The target is a bacterial DUF1844 domain-containing protein.

Target sequence: MSDKQPQMDLFQGLIVSLAAGVMQHLGKTLNPVTNKVEKNLPAAQATIDMLDMLAEKTKGNLSASEEKLLKGVLAELKLNYVETLNEKGASDDEPEAPKADASTESAD

Starting antibody Fv, with heavy (H:) and light (L:) chains each numbered sequentially: VH: QVQLQQSGPRLVRPSQTLSLTCAISGDSIDRFFIAWSWIRQSPSRGLEWLGRTYGFFSGWNDYAVSVKSRITVNPDTSRNQFTLQLNSVTPEDTALYYCARGLGGSVVLGLAYWGQGTLVTVSS VL: QSALTQPASVSGSPGQSITISCTGTSSDVVVLELVSWYQQHPDKAPKVLLYDVSKRPSGVSSRFSGSKSGNTASLTISGLQAEDQADYHCSSIAVGNIRVFGGGTKLTVL

Predicted complex (target, then binder):
């Protein structure tokens, strides 16, 4: 978690914390206990399910910005979960080589 | 194609704040799971990673210990850019400053997209 | 004081292979499985050559290869060419998800 945060409401803080946990379980950050990249798809799924439960339990009680955050987070985490399950990893499309000034033989 | 375009002053006086901007084209600052970094380079210290921000979670930042007390990196979603502020600069902050984006949506992979660099001199 | 140590310079003749080392300290917490390598020509931004020790991004020549043994990662450039003359940097992730760089290596092609 970063050292400098704007003041957020507690609901947004909870959603952000859970999303950060899913990021770690999808291998996008180091596991803070082992200091290794360690995927744990069952834990990622369980945390996404918890976010789904929060969305259901909070219906009608969220501000517009809170609802947008929660819906956006859920959509992105589910997409990244499926991508990780399919053995292609959680990153974007394959990284393209940075363009060079000189003639390279690269093709993207 | 992702491109990073830097701007900012090239001369800053000691004790002032160094401020730089990195404008993004071909990608979005608030794209989920993407982190955006600042790096600097000097003859005495080589490349030095300074910190990162996550655009989708404004205010979520990681900073190098060496600058943690003086640095702020902020996303600006409305302008599709992010900024570096380094407070209380000294001549030892003279360096070539780069912004960068990592490979894919992971902070543990390498830095694939770099800005053009901005040489900042801190001197009276 | 970097958690990653590189030789200050290396040199080679055209057609040779050269290797640049990147060593973590014995007490460091740098994750060498995540080492990435960068080439930097004068007045240019660094360009990523390798990540995860040995993986090449699309468009990077197969003359660049990487390996790791113990606490040392290595970049090997085979079939050395004049345009390979540049600075080379290793980098990885340390405890707390912070990025660190080695001190850099100047490669001279003779």
């Amino acid at each position: 978690m970063s050292d400098k945060q704007p003041q957020m409401d507690l609901f947004q803080g909870l959603i952000v914390s859970l999303a950060a946990g899913v990021m770690q379980h999808l291998g996008k950050t180091l596991n803070p206990v082992t200091n290794k990249v360690e995927k744990n798809l069952p834990a990622a799924q369980a945390t996404i399910d918890m976010l789904d439960m929060l969305a259901e339990k909070t219906k009608g009680n969220l501000s517009a910005s809170e609802e947008k955050l929660l819906k956006g987070v859920l959509a992105e985490l589910k997409l990244n979960y499926v991508e990780t399950l399919n053995e292609k990893g959680a990153s974007d499309d394959e990284p393209e080589a940075p363009k060079a000034d000189a003639s390279t033989e690269s093709a993207d | 194609q992702v491109q990073l375009q830097q701007s900012g002053p090239r001369l800053v006086r000691p004790s002032q704040t160094l401020s730089l901007t990195c404008a993004i084209s071909g990608d979005s600052i608030d794209r989920f799971f993407i982190a955006w970094s600042w790096i600097r380079q000097s003859p005495s210290r080589g490349l030095e990673w300074l910190g990162r921000t996550y655009g989708f979670f404004s205010g979520w930042n990681d900073y190098a210990v060496s600058v943690k007390s003086r640095i702020t990196v902020n996303p600006d979603t409305s302008r599709n850019q992010f900024t570096l502020q380094l407070n209380s600069v000294t001549p030892e902050d003279t360096a070539l400053y780069y912004c960068a984006r990592g490979l894919g949506g992971s902070v543990v992979l390498g830095l694939a997209y770099w800005g053009q660099g901005t040489l900042v001199t801190v001197s009276s | 004081q970097s958690a990653l140590t590189q030789p200050a310079s290396v040199s080679g003749s055209p057609g040779q292979s050269i290797t640049i080392s990147c060593t973590g300290t014995s007490s460091d917490v740098v994750v060498l499985e995540l080492v990435s390598w960068y080439q930097q020509h004068p007045d240019k931004a660094p360009k990523v050559l390798l990540y995860d020790v040995s993986k090449r991004p699309s468009g990077v020549s197969s003359r660049f290869s990487g390996s790791k043994s113990g606490n040392t990662a290595s970049l090997t450039i085979s079939g050395l060419q004049a345009e390979d003359q540049a600075d080379y940097h290793c980098s990885s992730i340390a405890v707390g998800n912070i990025r660190v760089f080695g001190g850099g290596t100047k490669l001279t092609v003779l």

All structures and binding outcomes described here were predicted by computation, not measured in an experiment.

## Variant 1: H:V107T

The CDR-H3 substitution H:V107T was predicted to diminish binding. The valine had rested against target T29 and made a backbone-to-backbone hydrogen bond with target K28. With threonine, the antibody could not be placed reliably. The two side chains have similar shapes, so the position may prefer a nonpolar surface. The starting design remained the parent sequence.

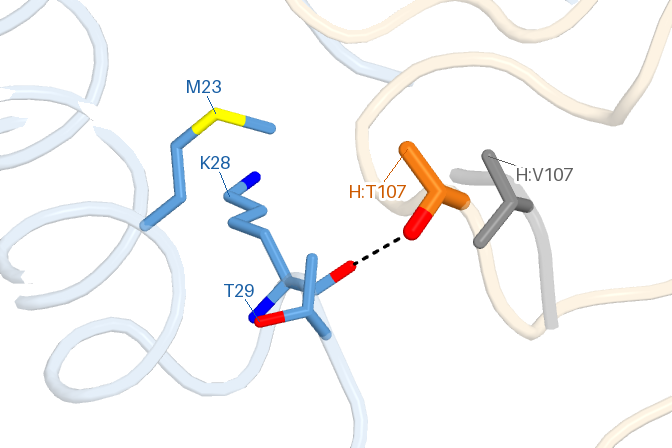
H:V107T beside target M23, K28 and T29, with the old side chain gray, the new one orange and target residues blue. Here and below, any dashes link polar atoms that lie close in one sampled model; only those that persist from model to model count as bonds in the text.

## Variant 2: H:N61S/H:V107E

The modelled interaction got weaker with H:N61S/H:V107E. H:N61, in CDR-H2, had made no consistent target contact, while glutamate put a charge where valine had met target T29. That charge was a plausible cause, but no dependable structure emerged and the two substitutions were not separated.

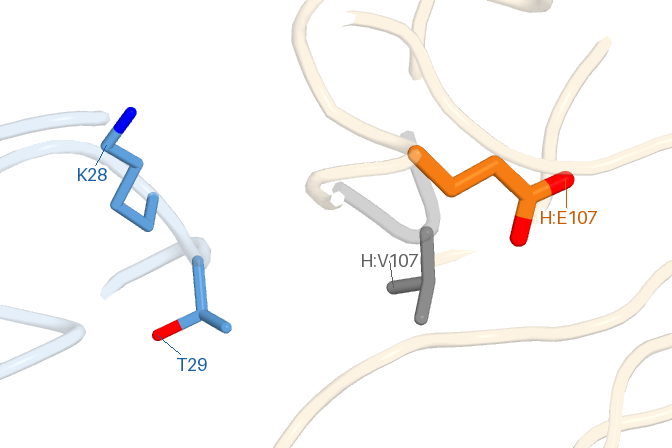
H:V107E with target K28 and T29.

## Variant 3: H:G59E

H:G59E, in CDR-H2, was predicted to be neutral. Glycine had only grazed target Q5, and glutamate merely brushed target Q5 and M8, suggesting a tolerant edge of the interface. The antibody shifted and H:F33 gained contact with target V73, but the substitution was not kept.

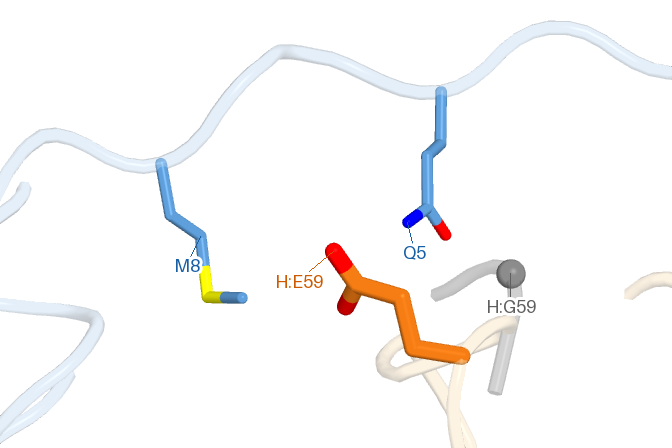
H:G59E near target Q5 and M8, with the old binder laid onto the new pose.

## Variant 4: H:S106Q

Predicted binding held about steady with H:S106Q in CDR-H3. Like serine, glutamine lay against target K28. New contacts elsewhere, including H:F57 with target M8, may have offset the loss of the backbone hydrogen bond between H:V107 and target K28. The parent sequence was unchanged.

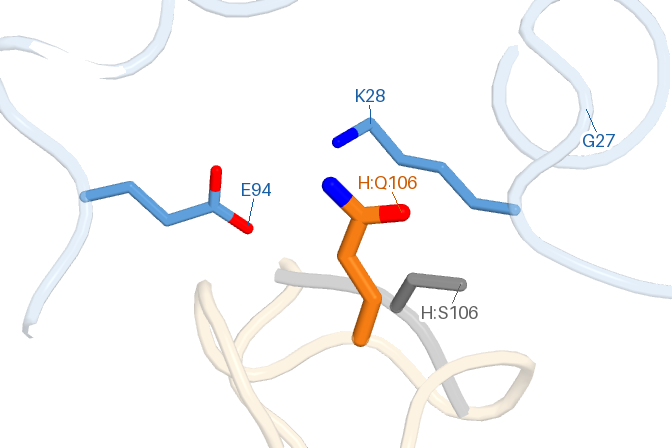
H:S106Q with target G27, K28 and E94.

## Variant 5: L:G96N

In CDR-L3, L:G96N was predicted to be harmless, though it offered no advantage and was set aside. Glycine had lacked a steady partner, and asparagine only skimmed target N35. Its neighbor L:N97 lost its packing against target L30 as the complex adjusted.

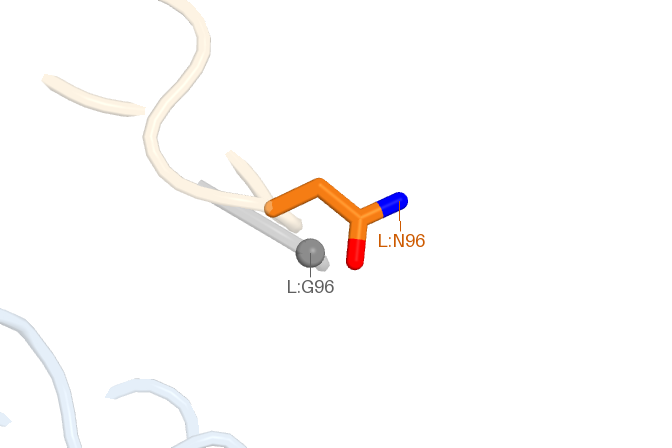
L:G96N, with no target residue close enough to be drawn.

## Variant 6: H:S106T/L:V31I

The pair H:S106T/L:V31I was predicted to be deleterious. H:S106 had contacted target K28, and L:V31, in CDR-L1, had contacted target L30. Each replacement added a carbon and might have crowded this target loop, but without a trustworthy model of the complex neither could be blamed.

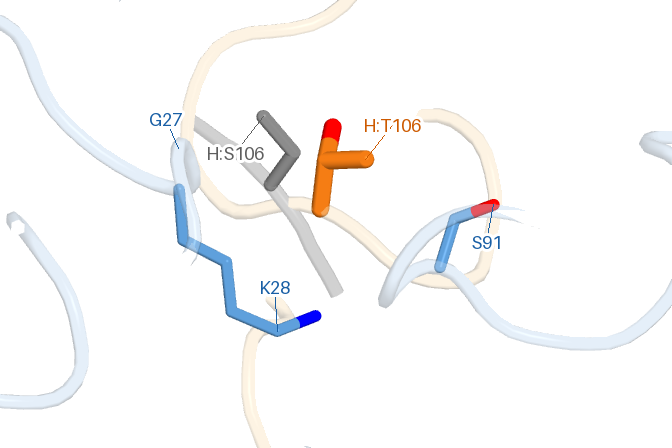
H:S106T laid onto the earlier design's pose, with target G27, K28 and S91.

## Variant 7: H:V107D/L:Y51T

H:V107D/L:Y51T weakened the modelled interaction. The framework residue L:Y51 had no stable target contact, whereas aspartate replaced the valine lying on target T29. The new binding geometry was uncertain. Still, threonine, glutamate and aspartate had all appeared in poorer variants, consistent with a nonpolar preference at H:107.

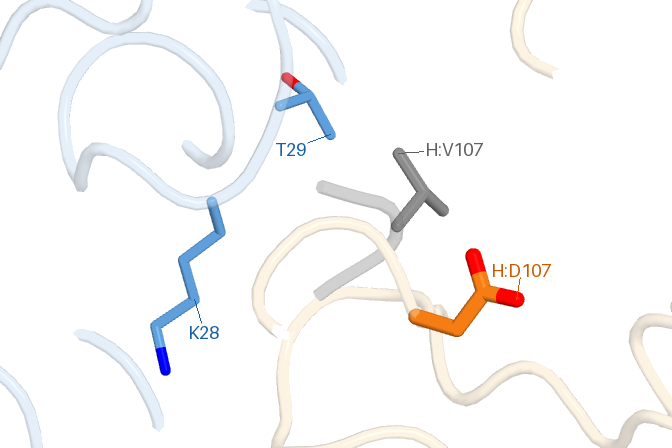
H:V107D with target K28 and T29.

## Variant 8: H:Y113H

H:Y113H, at the end of CDR-H3, was predicted to be harmful. Tyrosine had made only glancing contact with target E96, and the histidine variant had no reliable placement. The contacts did not explain this result.

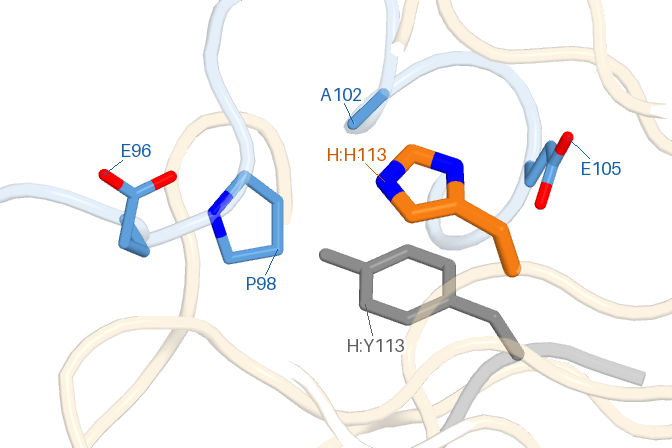
H:Y113H with target E96, P98, A102 and E105.

## Variant 9: H:G105N

H:G105N, in CDR-H3, was predicted to boost binding greatly. Glycine had scarcely reached target K28, whereas asparagine formed a hydrogen bond to target N80. In the shifted complex, H:F32 gained target M23 and H:F33 lost target L77. An amide can both donate and accept hydrogen bonds, and replacing glycine restricts backbone motion, so the substitution may have both anchored and steadied the loop. This variant became the parent sequence.

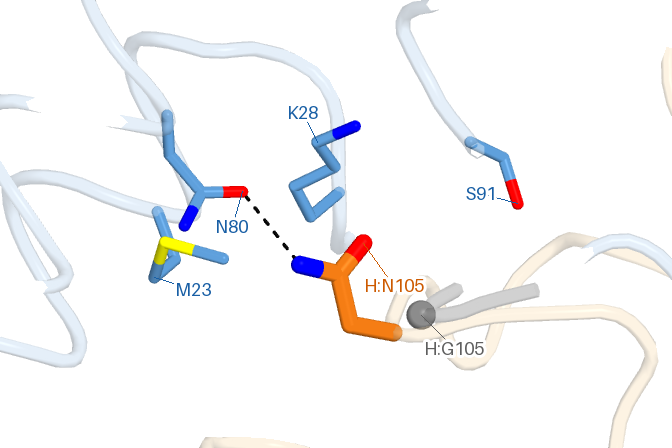
H:G105N with target M23, K28, N80 and S91.

## Variant 10: H:F57Y/L:V31F

With H:F57Y/L:V31F, the modelled interaction got weaker. The tyrosine, in CDR-H2, kept target V16 and added M8, while the phenylalanine kept target L30 and added N35. However, H:R31 lost a salt bridge with target D93, H:F32 left target V73, and L:K47 left target P98. The larger side chains may have gained local contacts at the expense of overall fit.

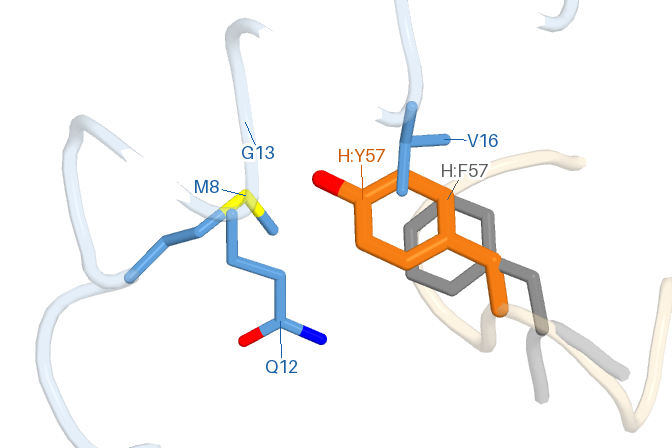
H:F57Y with target M8, Q12, G13 and V16.

## Variant 11: H:V108L/L:V95S

H:V108L/L:V95S was predicted to be beneficial. In CDR-H3, the longer leucine retained target K28 and T29 but exchanged V37 for L30, another hydrophobic partner. In CDR-L3, serine hydrogen-bonded to target N35, whose polar side chain plausibly suited a hydroxyl better than valine's methyl groups. H:N105 also gained a hydrogen bond to target K28, although H:F32 lost target V73. Either substitution could have driven the gain, and both entered the parent sequence.

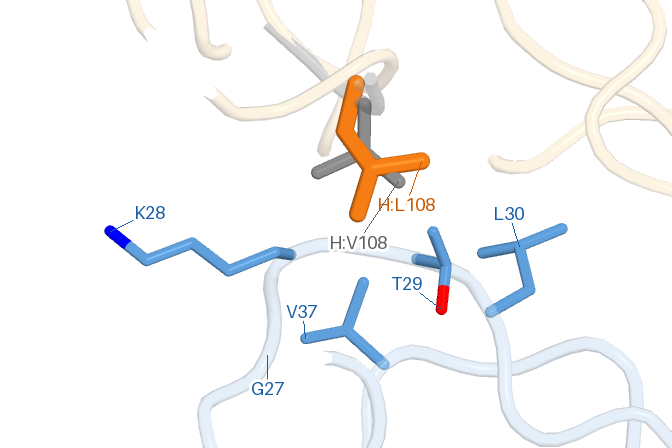
H:V108L with target G27, K28, T29, L30 and V37.

## Variant 12: H:F33L/H:W60M

Replacing two aromatic residues through H:F33L/H:W60M was predicted to diminish binding. In CDR-H1, H:F33 had spanned target M23, K28 and T29, but leucine reached only M23. In CDR-H2, methionine preserved tryptophan's contact with target V16. H:F32 also lost target M23. Broad rings probably covered this surface better, though neither substitution was tested alone.

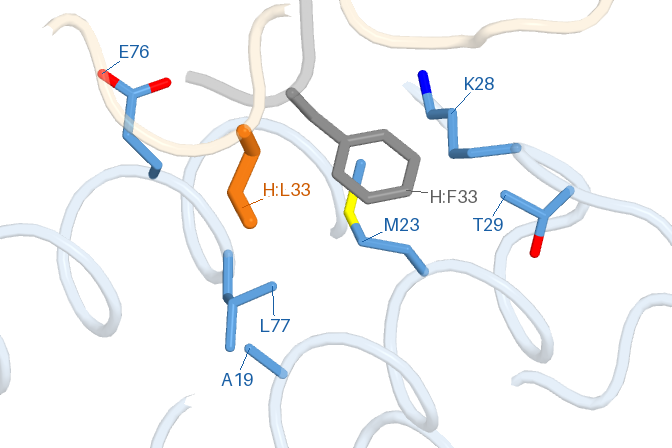
H:F33L with target A19, M23, K28, T29, E76 and L77.

## Variant 13: L:P57I

The CDR-L2 substitution L:P57I was predicted to be neutral. Proline had just grazed target P95, while isoleucine packed against target E94 and P95. H:L103 also gained target E94, but H:F56 lost target L69. Contacts with the target's acidic, probably flexible tail may have been worth little, and the substitution was not retained.

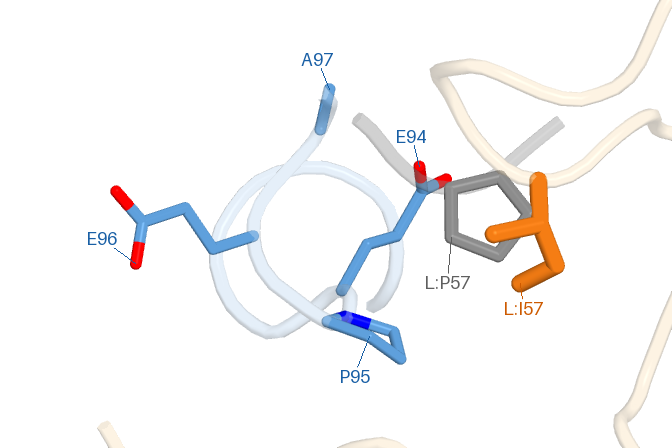
L:P57I with target E94, P95, E96 and A97.

## Variant 14: H:S106L/L:G96K

The modelled interaction became far weaker with H:S106L/L:G96K. In the parent sequence, H:S106 hydrogen-bonded to the backbone of target K28, and L:G96 lightly touched target N35. Leucine's side chain cannot form hydrogen bonds, and lysine added bulk and charge in place of a flexible glycine. Either could have disturbed the fit, but no reliable arrangement emerged to show how.

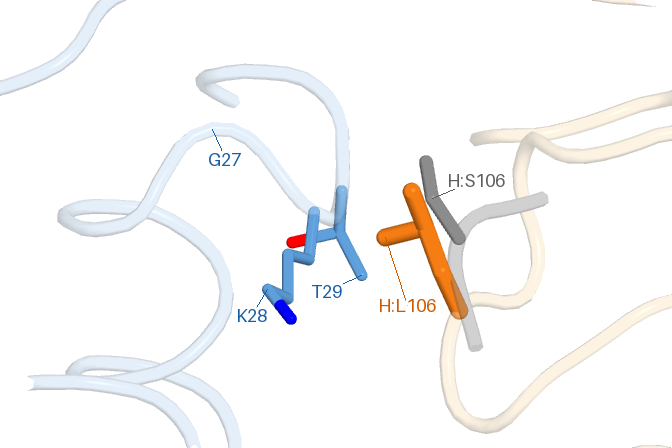
H:S106L with target G27, K28 and T29.

## Variant 15: L:L34Y/L:S95A

L:L34Y/L:S95A left predicted binding about the same. Tyrosine, in CDR-L1, maintained leucine's contact with target V37, while alanine touched target N35 without serine's hydrogen bond. Elsewhere, H:L108 traded target T29 for V37, and H:N105 lost its hydrogen bond to target K28. Those bonds were apparently dispensable or compensated for. The parent sequence stayed as it was.

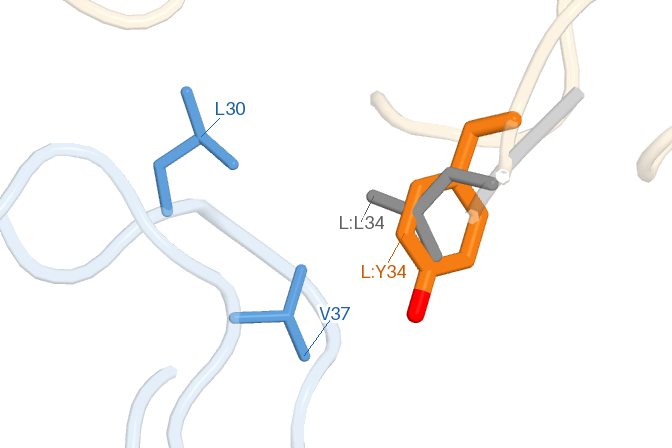
L:L34Y with target L30 and V37.

## Variant 16: H:F57V/H:L109K

H:F57V/H:L109K was predicted to be helpful. Phenylalanine had contacted target V16 and A19, and the smaller valine met target Q12 and V16. H:F32 moved from target M23 and L77 to G72 and V73, while H:F33 gained target A19 and lost T29. Shrinking H:57 may have let these rings settle better against the target helices. Neither residue at H:109, in CDR-H3, made steady target contact, but an indirect contribution remained possible. Both substitutions were carried forward.

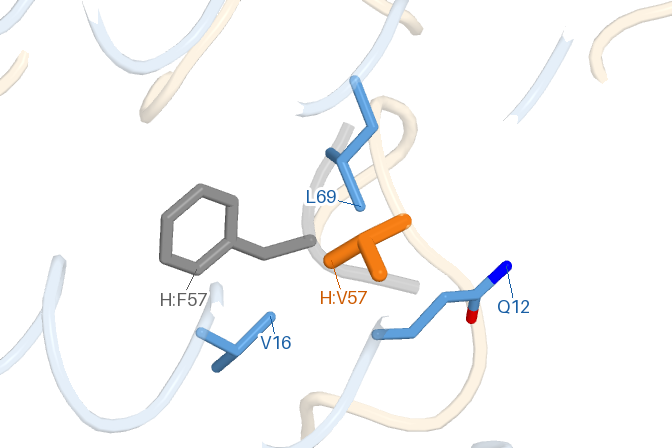
H:F57V near target Q12, V16 and L69, with the old binder laid onto the new pose.

## Variant 17: H:V57L/L:N97H

H:V57L/L:N97H was predicted to be strongly deleterious. Leucine kept target V16 but lost Q12. In CDR-L3, histidine preserved asparagine's contact with target T29 and its hydrogen bond to the target L30 backbone, and added packing against L30. Meanwhile, H:F33 and H:F56 both lost target V73, and H:N105 lost target M23. Either larger side chain might have pushed the antibody off this hydrophobic surface, and neither was kept.

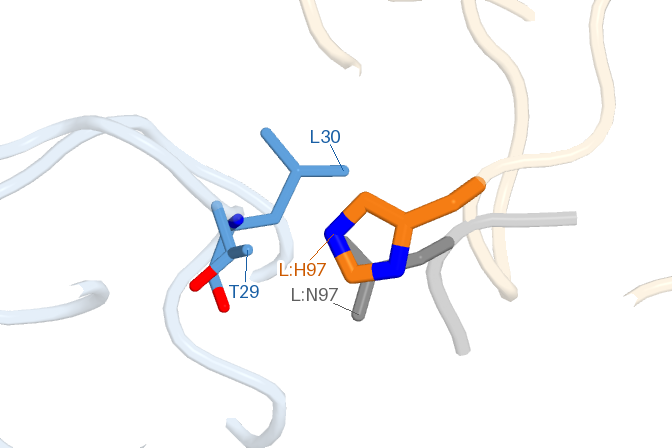
L:N97H with target T29 and L30.

## The final design and what the target wants

The best design was variant 16, which carried H:F57V/H:G105N/H:V108L/H:L109K/L:V95S and was predicted to bind far more strongly than the start.

Final sequence: VH: QVQLQQSGPRLVRPSQTLSLTCAISGDSIDRFFIAWSWIRQSPSRGLEWLGRTYGFVSGWNDYAVSVKSRITVNPDTSRNQFTLQLNSVTPEDTALYYCARGLGNSVLKGLAYWGQGTLVTVSS VL: QSALTQPASVSGSPGQSITISCTGTSSDVVVLELVSWYQQHPDKAPKVLLYDVSKRPSGVSSRFSGSKSGNTASLTISGLQAEDQADYHCSSIASGNIRVFGGGTKLTVL

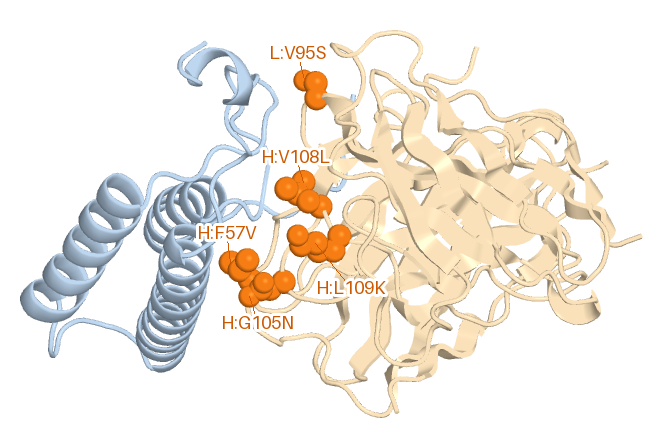
The final complex, with the target pale blue, the binder pale orange and side chains that differ from the start as orange spheres.

On the target helices, the predictions favored aromatic side chains at H:32, H:33, H:56 and H:60, covering a hydrophobic surface that included target V16, M23, L69, V73 and L77. They favored a compact valine at H:57, though only paired substitutions tested it. The clearest single preference was for asparagine at H:105, hydrogen-bonded to target N80.

Along the target loop from K28 to V37, the predictions favored nonpolar residues at H:107 and H:108, with L:V31, L:L34 and L:I93 covering target L30 and V37. Small polar residues at H:106 and L:97 hydrogen-bonded to the loop's backbone, while the bond from L:S95 to target N35 appeared less essential.

The predictions argued against polar or acidic residues at H:107 and histidine at H:113. Less directly, they discouraged removing the rings at H:33 and H:60, placing leucine at H:106, or enlarging L:31. Extra contacts at the edge of the interface brought no predicted benefit by themselves.